Researcher: The target is the MalT-like TPR region domain-containing protein of Sclerotinia sclerotiorum.

Target sequence: MYTIPELSELSESPESPELPQLSEITHEYNSAHHQTNPTFAEQGHPKDAPEISKRAFKQYVNLQLIKSCALLEISELDQALGHVEEALFIAEDKNLFYEISKCHLYRGLCFIEMKRWREAKIALVRGVNVRGWGGRVEELMREVQMRIDEDKRGRNQEA

Starting nanobody, numbered sequentially: QVQLVESGGGSVQAGGSLRLSCAASGQTSSIKNMGWFRQAPGKEREGVAALNTNFGITYYADSVKGRFTVSLDNAKNTVYLQMNSLKPEDTALYYCAASTSIFLSDFRRGRFDYWGQGTQVTVSA

The two are predicted to dock like this:
């Protein structure tokens, strides 16, 4: 039985030993957002409320990644990828460079579970600098490359 | 079922401002993203600005960043597009759109569920 190493490590990781419920995460984001931004009827550029803060965007991105992780644990792979793609869309638009790398790492994990090896390789390369992963990203890339090479051999033998 | 009604279009000189409004009615609690698209003659429809109704996360096309502001009045279920520093290339038919998807990224793909009839914006040199 194959287990995605990051999901196993996330379950045992000190950084995420007590994952909150998804509904609780959404509530905390809404509370922080209301405190830092006025109502949208007042969006115009209120004096003490600049554009939605980078902190709020980072919190949204990380919420999506947490949702993706939970979905990977229950094998809802298309939905897990959907949340990562949403996170990446916002992170890129807001130039959240560290979060972009984090999104790419999680995309790679989704693609690994989907057995989309070439896409996983591309994503993992972009996620190599995520803190707390050490040499695990390199190990994942080696495994993915082995899977790519196996697929290539199989196709060549059929041709 | 959701209905969208735009207003506020018109003609303006370059450098001017306009504010578009889009009122949503019907099953509006199902709407998770609202936004604006535009289509100039002979061009494909393109996304202009959108927001997520629950989280207030916004997205702007590069061509309008810093000039346009999208906002939402949840009490009125109305989304606005404040357009400042208008240029002739902003001339287009502007559509309000709404989506039941939780993903604002569907805006980049043009996958919204409900569409208004459009309101014309014309910017003269």
């Amino acid at each position: 039985m194959y287990t995605i190493p990051e999901l196993s490590e996330l379950s045992e990781s000190p950084e995420s030993p007590e994952l909150p419920q998804l509904s609780e995460i959404t509530h905390e984001y809404n509370s922080a957002h209301h405190q830092t931004n006025p109502t949208f009827a007042e969006q115009g550029h209120p004096k003490d409320a600049p554009e939605i803060s980078k902190r709020a965007f980072k919190q949204y991105v990380n919420l999506q990644l947490i949702k993706s992780c939970a979905l990977l644990e229950i094998s809802e792979l298309d939905q897990a990828l959907g949340h990562v793609e949403e996170a990446l869309f916002i992170a890129e638009d807001k130039n959240l460079f560290y979060e972009i790398s984090k999104c790419h790492l999680y995309r790679g994990l989704c693609f690994i579970e989907m057995k989309r090896w070439r896409e996983a390789k591309i994503a993992l390369v972009r996620g190599v600098n995520v803190r707390g992963w050490g040499g695990r990203v390199e190990e994942l890339m080696r495994e993915v490359q082995m899977r790519i090479d196996e697929d290539k051999r199989g196709r060549n033998q059929e041709a | 079922q959701v209905q969208l009604v735009e207003s506020g279009g018109g003609s303006v000189q370059a450098g001017g401002s306009l504010r578009l409004s889009c009122a949503a009615s019907g099953q509006t609690s199902s709407i998770k993203n609202m936004g604006w698209f535009r289509q100039a003659p002979g061009k494909e429809r393109e996304g202009v600005a959108a927001l997520n109704t629950n989280f207030g996360i916004t997205y702007y096309a590069d061509s309008v960043k810093g000039r346009f502001t999208v906002s939402l009045d949840n009490a009125k279920n109305t989304v606005y597009l404040q357009m400042n520093s208008l240029k002739p290339e902003d001339t287009a038919l502007y559509y309000c759109a709404a989506s039941t998807s939780i993903f604002l990224s569907d805006f980049r793909r043009g996958r919204f569920d409900y569409w208004g009839q459009g309101t014309q914006v014309t910017v003269s040199a």

Modeller: All structures and binding outcomes here are computed, not measured.

Researcher: What happens if the binder's CDR3 loop takes I to N at position 102 and L to Y at 104?

Modeller: The pair is predicted to diminish binding sharply. In the parent, I102 grazes target Y60, H83 and E86, while L104 rests against target F89 and hydrogen-bonds to E86 through its backbone. The variant has no reliable placement, so neither swap can be singled out.

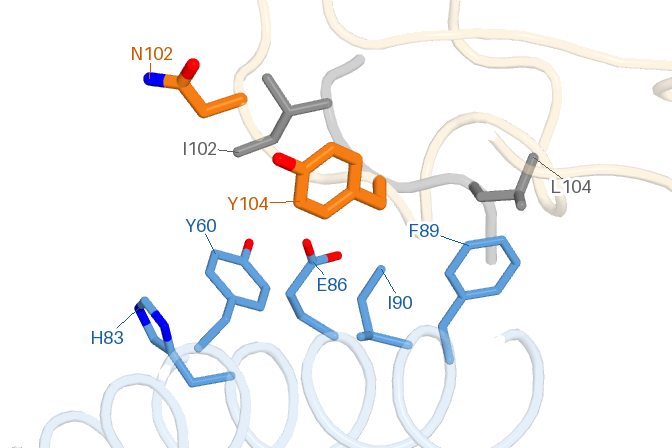
I to N at 102 and L to Y at 104 near target H83, E86 and F89, with old side chains gray, new ones orange and target residues blue. Dashes in these pictures mark polar contacts in a single prediction; the text goes by what most predictions agree on, which may be fewer bonds.

Researcher: And K to N at position 32 in CDR1, with I to E at 102?

Modeller: This variant is predicted to boost binding and becomes the parent. Neither residue at 32 holds a lasting contact. The pose shifts, and E102 forms a salt bridge with target K67. Pairing opposite charges plausibly beats isoleucine's glancing contact, though the swaps aren't tested separately.

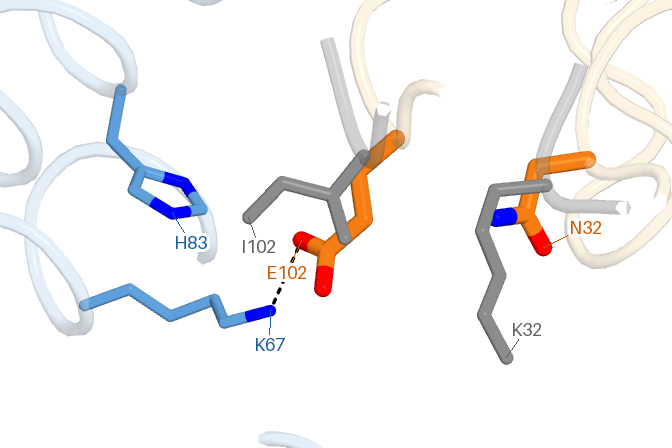
I to E at 102 and K to N at 32, with target K67 and H83.

Researcher: In CDR2, what about F to I at position 55?

Modeller: That is predicted to diminish binding. The parent's F55 lies against target Y29 and Y60, whereas isoleucine keeps only Y60 in a shifted pose. A short, branched side chain probably can't cover those tyrosines as a flat ring does.

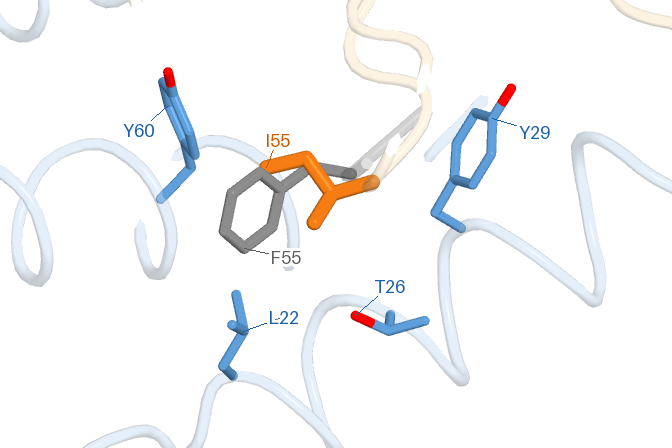
F to I at 55 near target Y29 and Y60, with the old binder laid onto the new pose.

Researcher: How does F to L at position 55 compare?

Modeller: Leucine is also predicted to diminish binding relative to the parent. Again the binder moves, retaining target Y60 and losing Y29. Both replacements are hydrophobic, which suggests that ring shape or size matters here too.

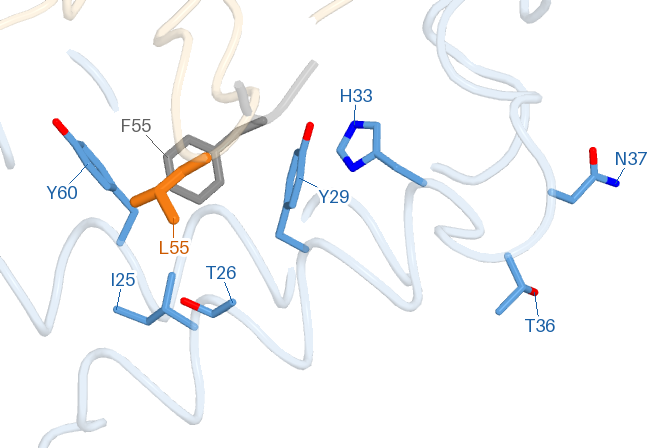
F to L at 55, with target Y29, H33 and Y60.

Researcher: Suppose F to L at position 55 comes with E to D at 102.

Modeller: Together they are predicted to diminish binding. L55 touches target T26 and Y60, and as the pose moves, binder G56 and I57 pick up target Y29. D102 loses the salt bridge to target K67 and only brushes Y60 and E86. Aspartate may be too short, but the leucine is already unfavorable alone.

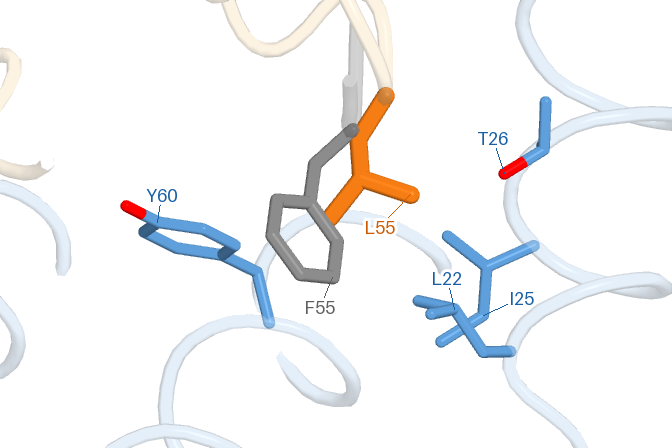
F to L at 55 near target T26 and Y60, with the old binder laid onto the new pose.

Researcher: What of G to K at position 56 in CDR2, plus F to S at 103 in CDR3?

Modeller: The combination is predicted to diminish binding severely. The parent's G56 skims target T36, N37 and I52, and F103 sits against the target helix at G82, H83 and E86. The variant finds no dependable arrangement. Serine gives up the ring's broad surface and lysine adds bulk, so either could be responsible.

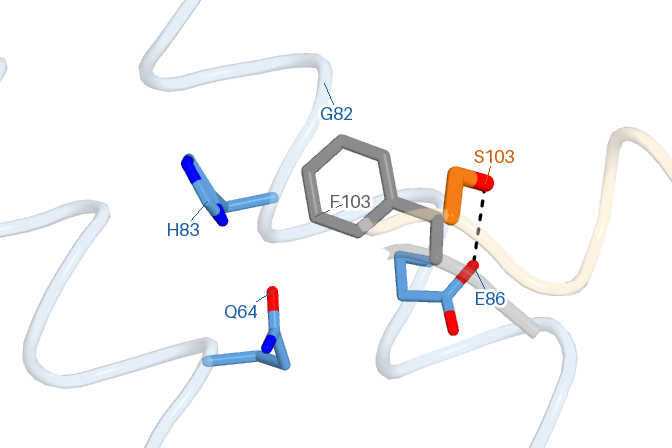
F to S at 103, with target G82, H83 and E86.

Researcher: And F to Q at position 103 with L to D at 104?

Modeller: Those swaps are predicted to diminish binding steeply, leaving the binder's placement uncertain. In the parent, F103 covers target G82, H83 and E86, and L104's backbone bonds to E86. Losing these neighboring hydrophobic side chains while putting a negative charge near that glutamate is a plausible explanation.

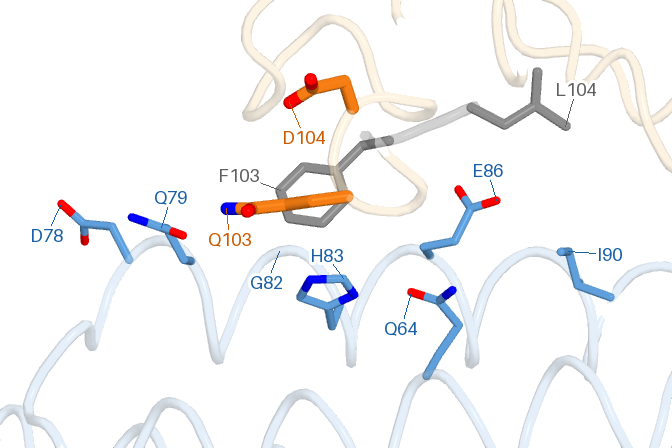
F to Q at 103 and L to D at 104, with target G82, H83 and E86.

Researcher: What about F to Y at position 55, with R to M at 108 in CDR3?

Modeller: The pair is predicted to boost binding, making this the new parent. The pose shifts, and where F55 met target Y29 and Y60, Y55 lies against Y60 and L63 and hydrogen-bonds to K67. M108 contacts target F89, as arginine did. Tyrosine keeps the ring while adding a hydroxyl, and methionine offers an uncharged surface to an aromatic partner. Either could contribute.

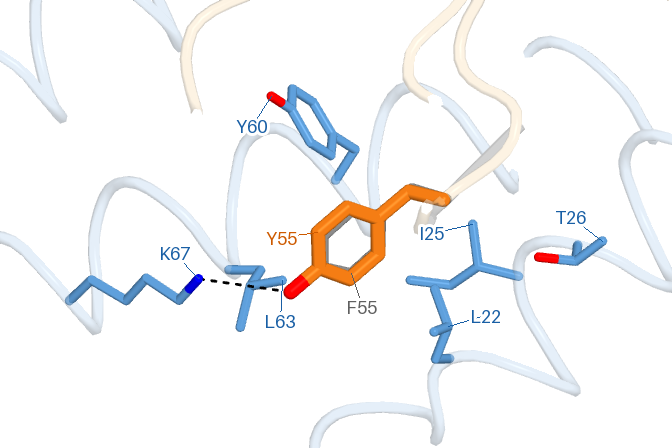
F to Y at 55 near target Y60, L63 and K67, with the old binder laid onto the new pose.

Researcher: How does CDR2 take G to L at position 56 and I to L at 57?

Modeller: That variant is predicted to diminish binding. Glycine's faint contact with target Y29 disappears, and L56 finds no lasting partner. In the shifted pose, binder L57 keeps target F57 and Y60 but loses I90. The altered branching may fit less well, or the loop may need glycine's flexibility.

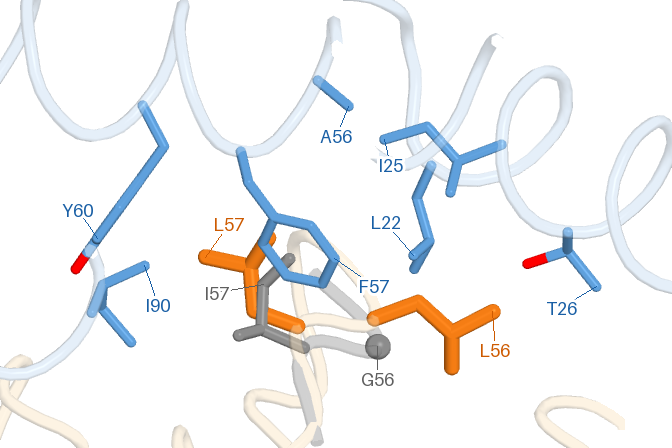
G to L at 56 and I to L at 57, with target F57, Y60 and I90.

Researcher: And F to A at position 112, late in CDR3?

Modeller: It is predicted to leave binding about unchanged, and the parent stays. The pose moves, but neither residue makes persistent contact with the target, so this ring appears to contribute little.

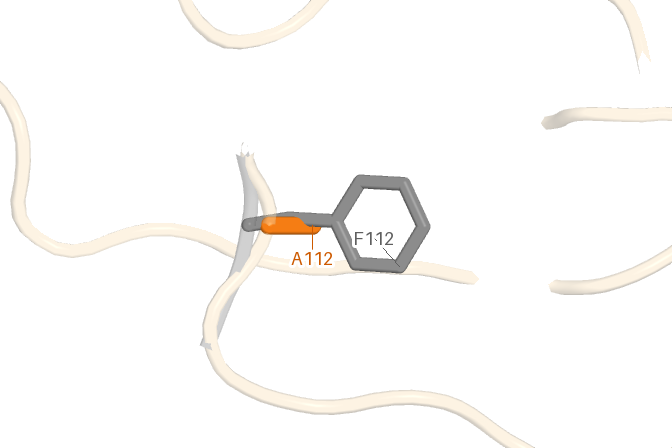
F to A at 112, with the old binder laid onto the new pose and no target residue close enough to draw.

Researcher: What does F to H at position 103 do alone?

Modeller: Histidine is predicted to diminish binding. It keeps target H83 and E86 but loses G82, and as the pose shifts, binder E102 loses the hydrogen bond it makes to H83 in this parent. Glycine leaves the helix surface exposed, and a smaller, more polar ring probably covers it less well.

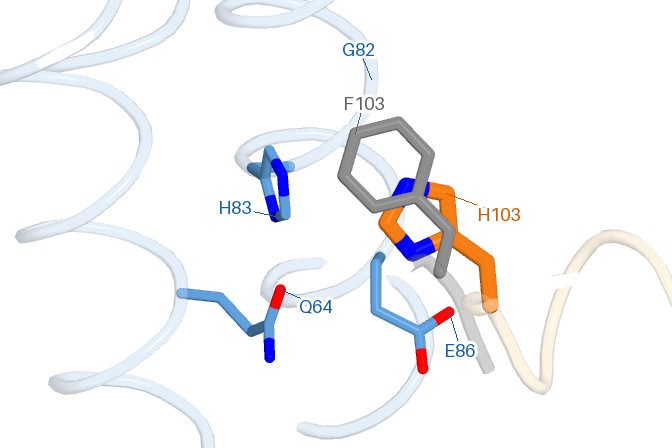
F to H at 103, with target G82, H83 and E86.

Researcher: Take I to T at position 57 with F to L at 103.

Modeller: These are predicted to diminish binding greatly. The pose shifts, yet the partners stay the same: target F57, Y60 and I90 for binder T57, and G82, H83 and E86 for L103. The contacts don't explain the drop, though smaller side chains may meet the same partners less snugly.

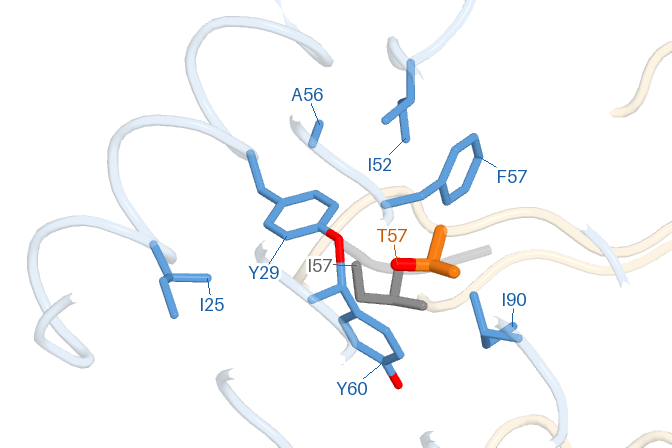
I to T at 57, with target F57, Y60 and I90.

Researcher: What about N to V at position 33 in CDR1?

Modeller: Valine is predicted to boost binding, and it carries forward. Neither residue at 33 steadily touches the target. The pose shifts, and binder E102 trades its hydrogen bond to target H83 for a restored salt bridge to K67. Binder I57 loses target I90, and binder T58 loses a backbone bond to target K94. The benefit is presumably indirect, perhaps through how the loops sit.

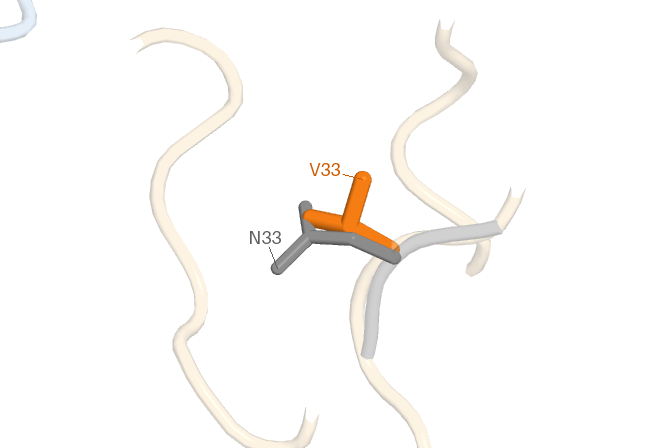
N to V at 33, with the old binder laid onto the new pose and no target residue close enough to draw.

Researcher: And Y to K at position 59 in CDR2, with F to L at 103?

Modeller: The variant is predicted to diminish binding heavily. K59 keeps tyrosine's partners, target F89 and D93, adding contact with I90 and a salt bridge to D93. L103, in the shifted pose, loses target G82 and H83 and retains only E86. The new charge pair evidently doesn't make up for removing the rings.

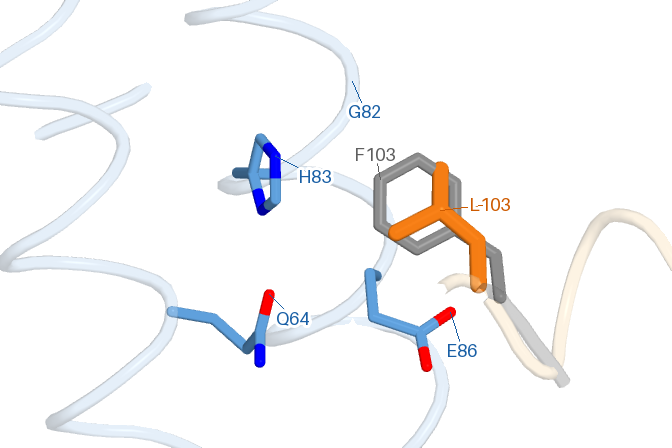
F to L at 103, with target G82, H83 and E86.

Researcher: How about I to Y at position 57 with F to H at 103?

Modeller: Here the swaps are predicted to diminish binding markedly. Both positions keep their partners, but the binder moves, separating its Y55 from target L63 and its T58 from target I52. Histidine was unfavorable in an earlier parent, and the bulkier Y57 may add crowding against target F57 and Y60.

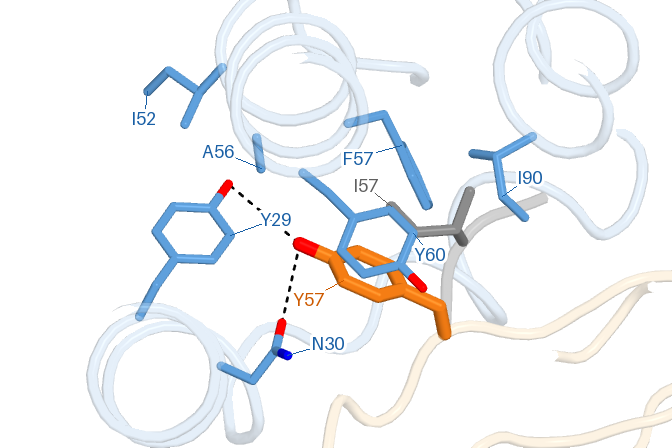
I to Y at 57, with target F57, Y60 and I90.

Researcher: What happens with R to T at position 109 in CDR3?

Modeller: This single swap is predicted to diminish binding sharply. Arginine only grazes target F89, and threonine has no stable contact. Binder I57 and L104 even gain target I90, and binder D62 no longer sits close to the like-charged target D93. The contacts don't account for the loss. Arginine might support the loop's shape or offset nearby negative charge.

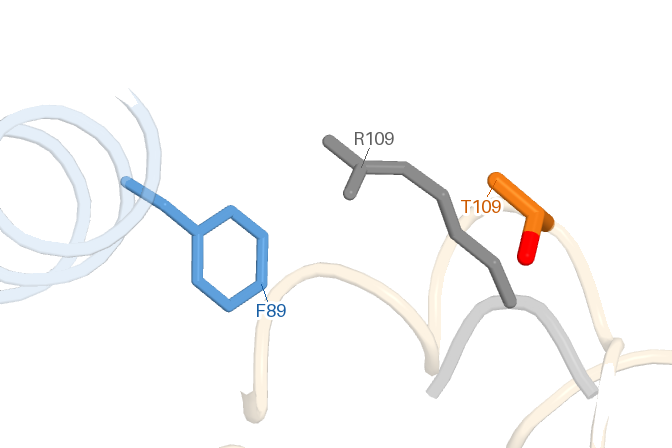
R to T at 109, with target F89.

Researcher: And S to A at position 105 in CDR3?

Modeller: Alanine is predicted to make little difference to binding, so the parent is retained. The pose shifts and serine's side-chain hydrogen bond to target E86 goes, but the backbone bond to E86 and the contact with F89 survive. The hydroxyl seems dispensable.

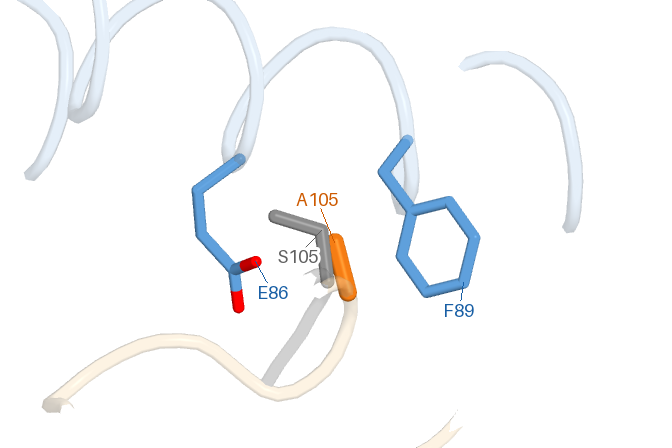
S to A at 105, with target E86 and F89.

Researcher: Which design comes out best overall?

Modeller: The one carrying K to N at 32, N to V at 33, F to Y at 55, I to E at 102 and R to M at 108. It is predicted to bind far better than the start, with a confidently modelled interface.

Its sequence is: QVQLVESGGGSVQAGGSLRLSCAASGQTSSINVMGWFRQAPGKEREGVAALNTNYGITYYADSVKGRFTVSLDNAKNTVYLQMNSLKPEDTALYYCAASTSEFLSDFMRGRFDYWGQGTQVTVSA

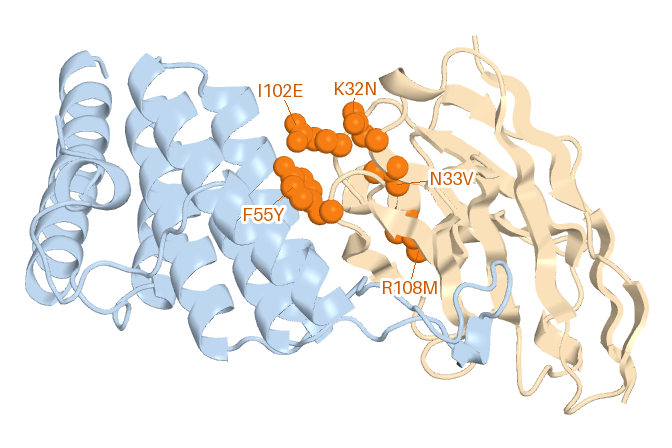
The final complex, with the target pale blue, the binder pale orange and side chains that differ from the start as orange spheres.

Researcher: What does this target want from a binder?

Modeller: The predictions favor ring-bearing and hydrophobic side chains against its helices, flanked by charge pairs. In CDR2, that means an aromatic residue at 55 against target Y60 and L63. The final Y55 also bonds through its backbone to target Y29, though its bond to K67 doesn't persist. Isoleucine at 57 meets target F57 and Y60, and tyrosine at 59 meets F89 and D93.

In CDR3, they favor glutamate at 102 for target K67 and phenylalanine at 103 over G82, H83 and E86. The backbone at 104 and 105 bonds to target E86, with serine or alanine acceptable at 105, while methionine at 108 lies against F89. Framework K65 pairs with target D93. Away from direct contact, valine is favored at 33 and arginine is worth keeping at 109.

The predictions argue against isoleucine or leucine at 55 and against smaller or more polar residues at 103. Replacing G56, I57, Y59 or L104 also fares poorly, though always alongside another swap, so those warnings are less certain.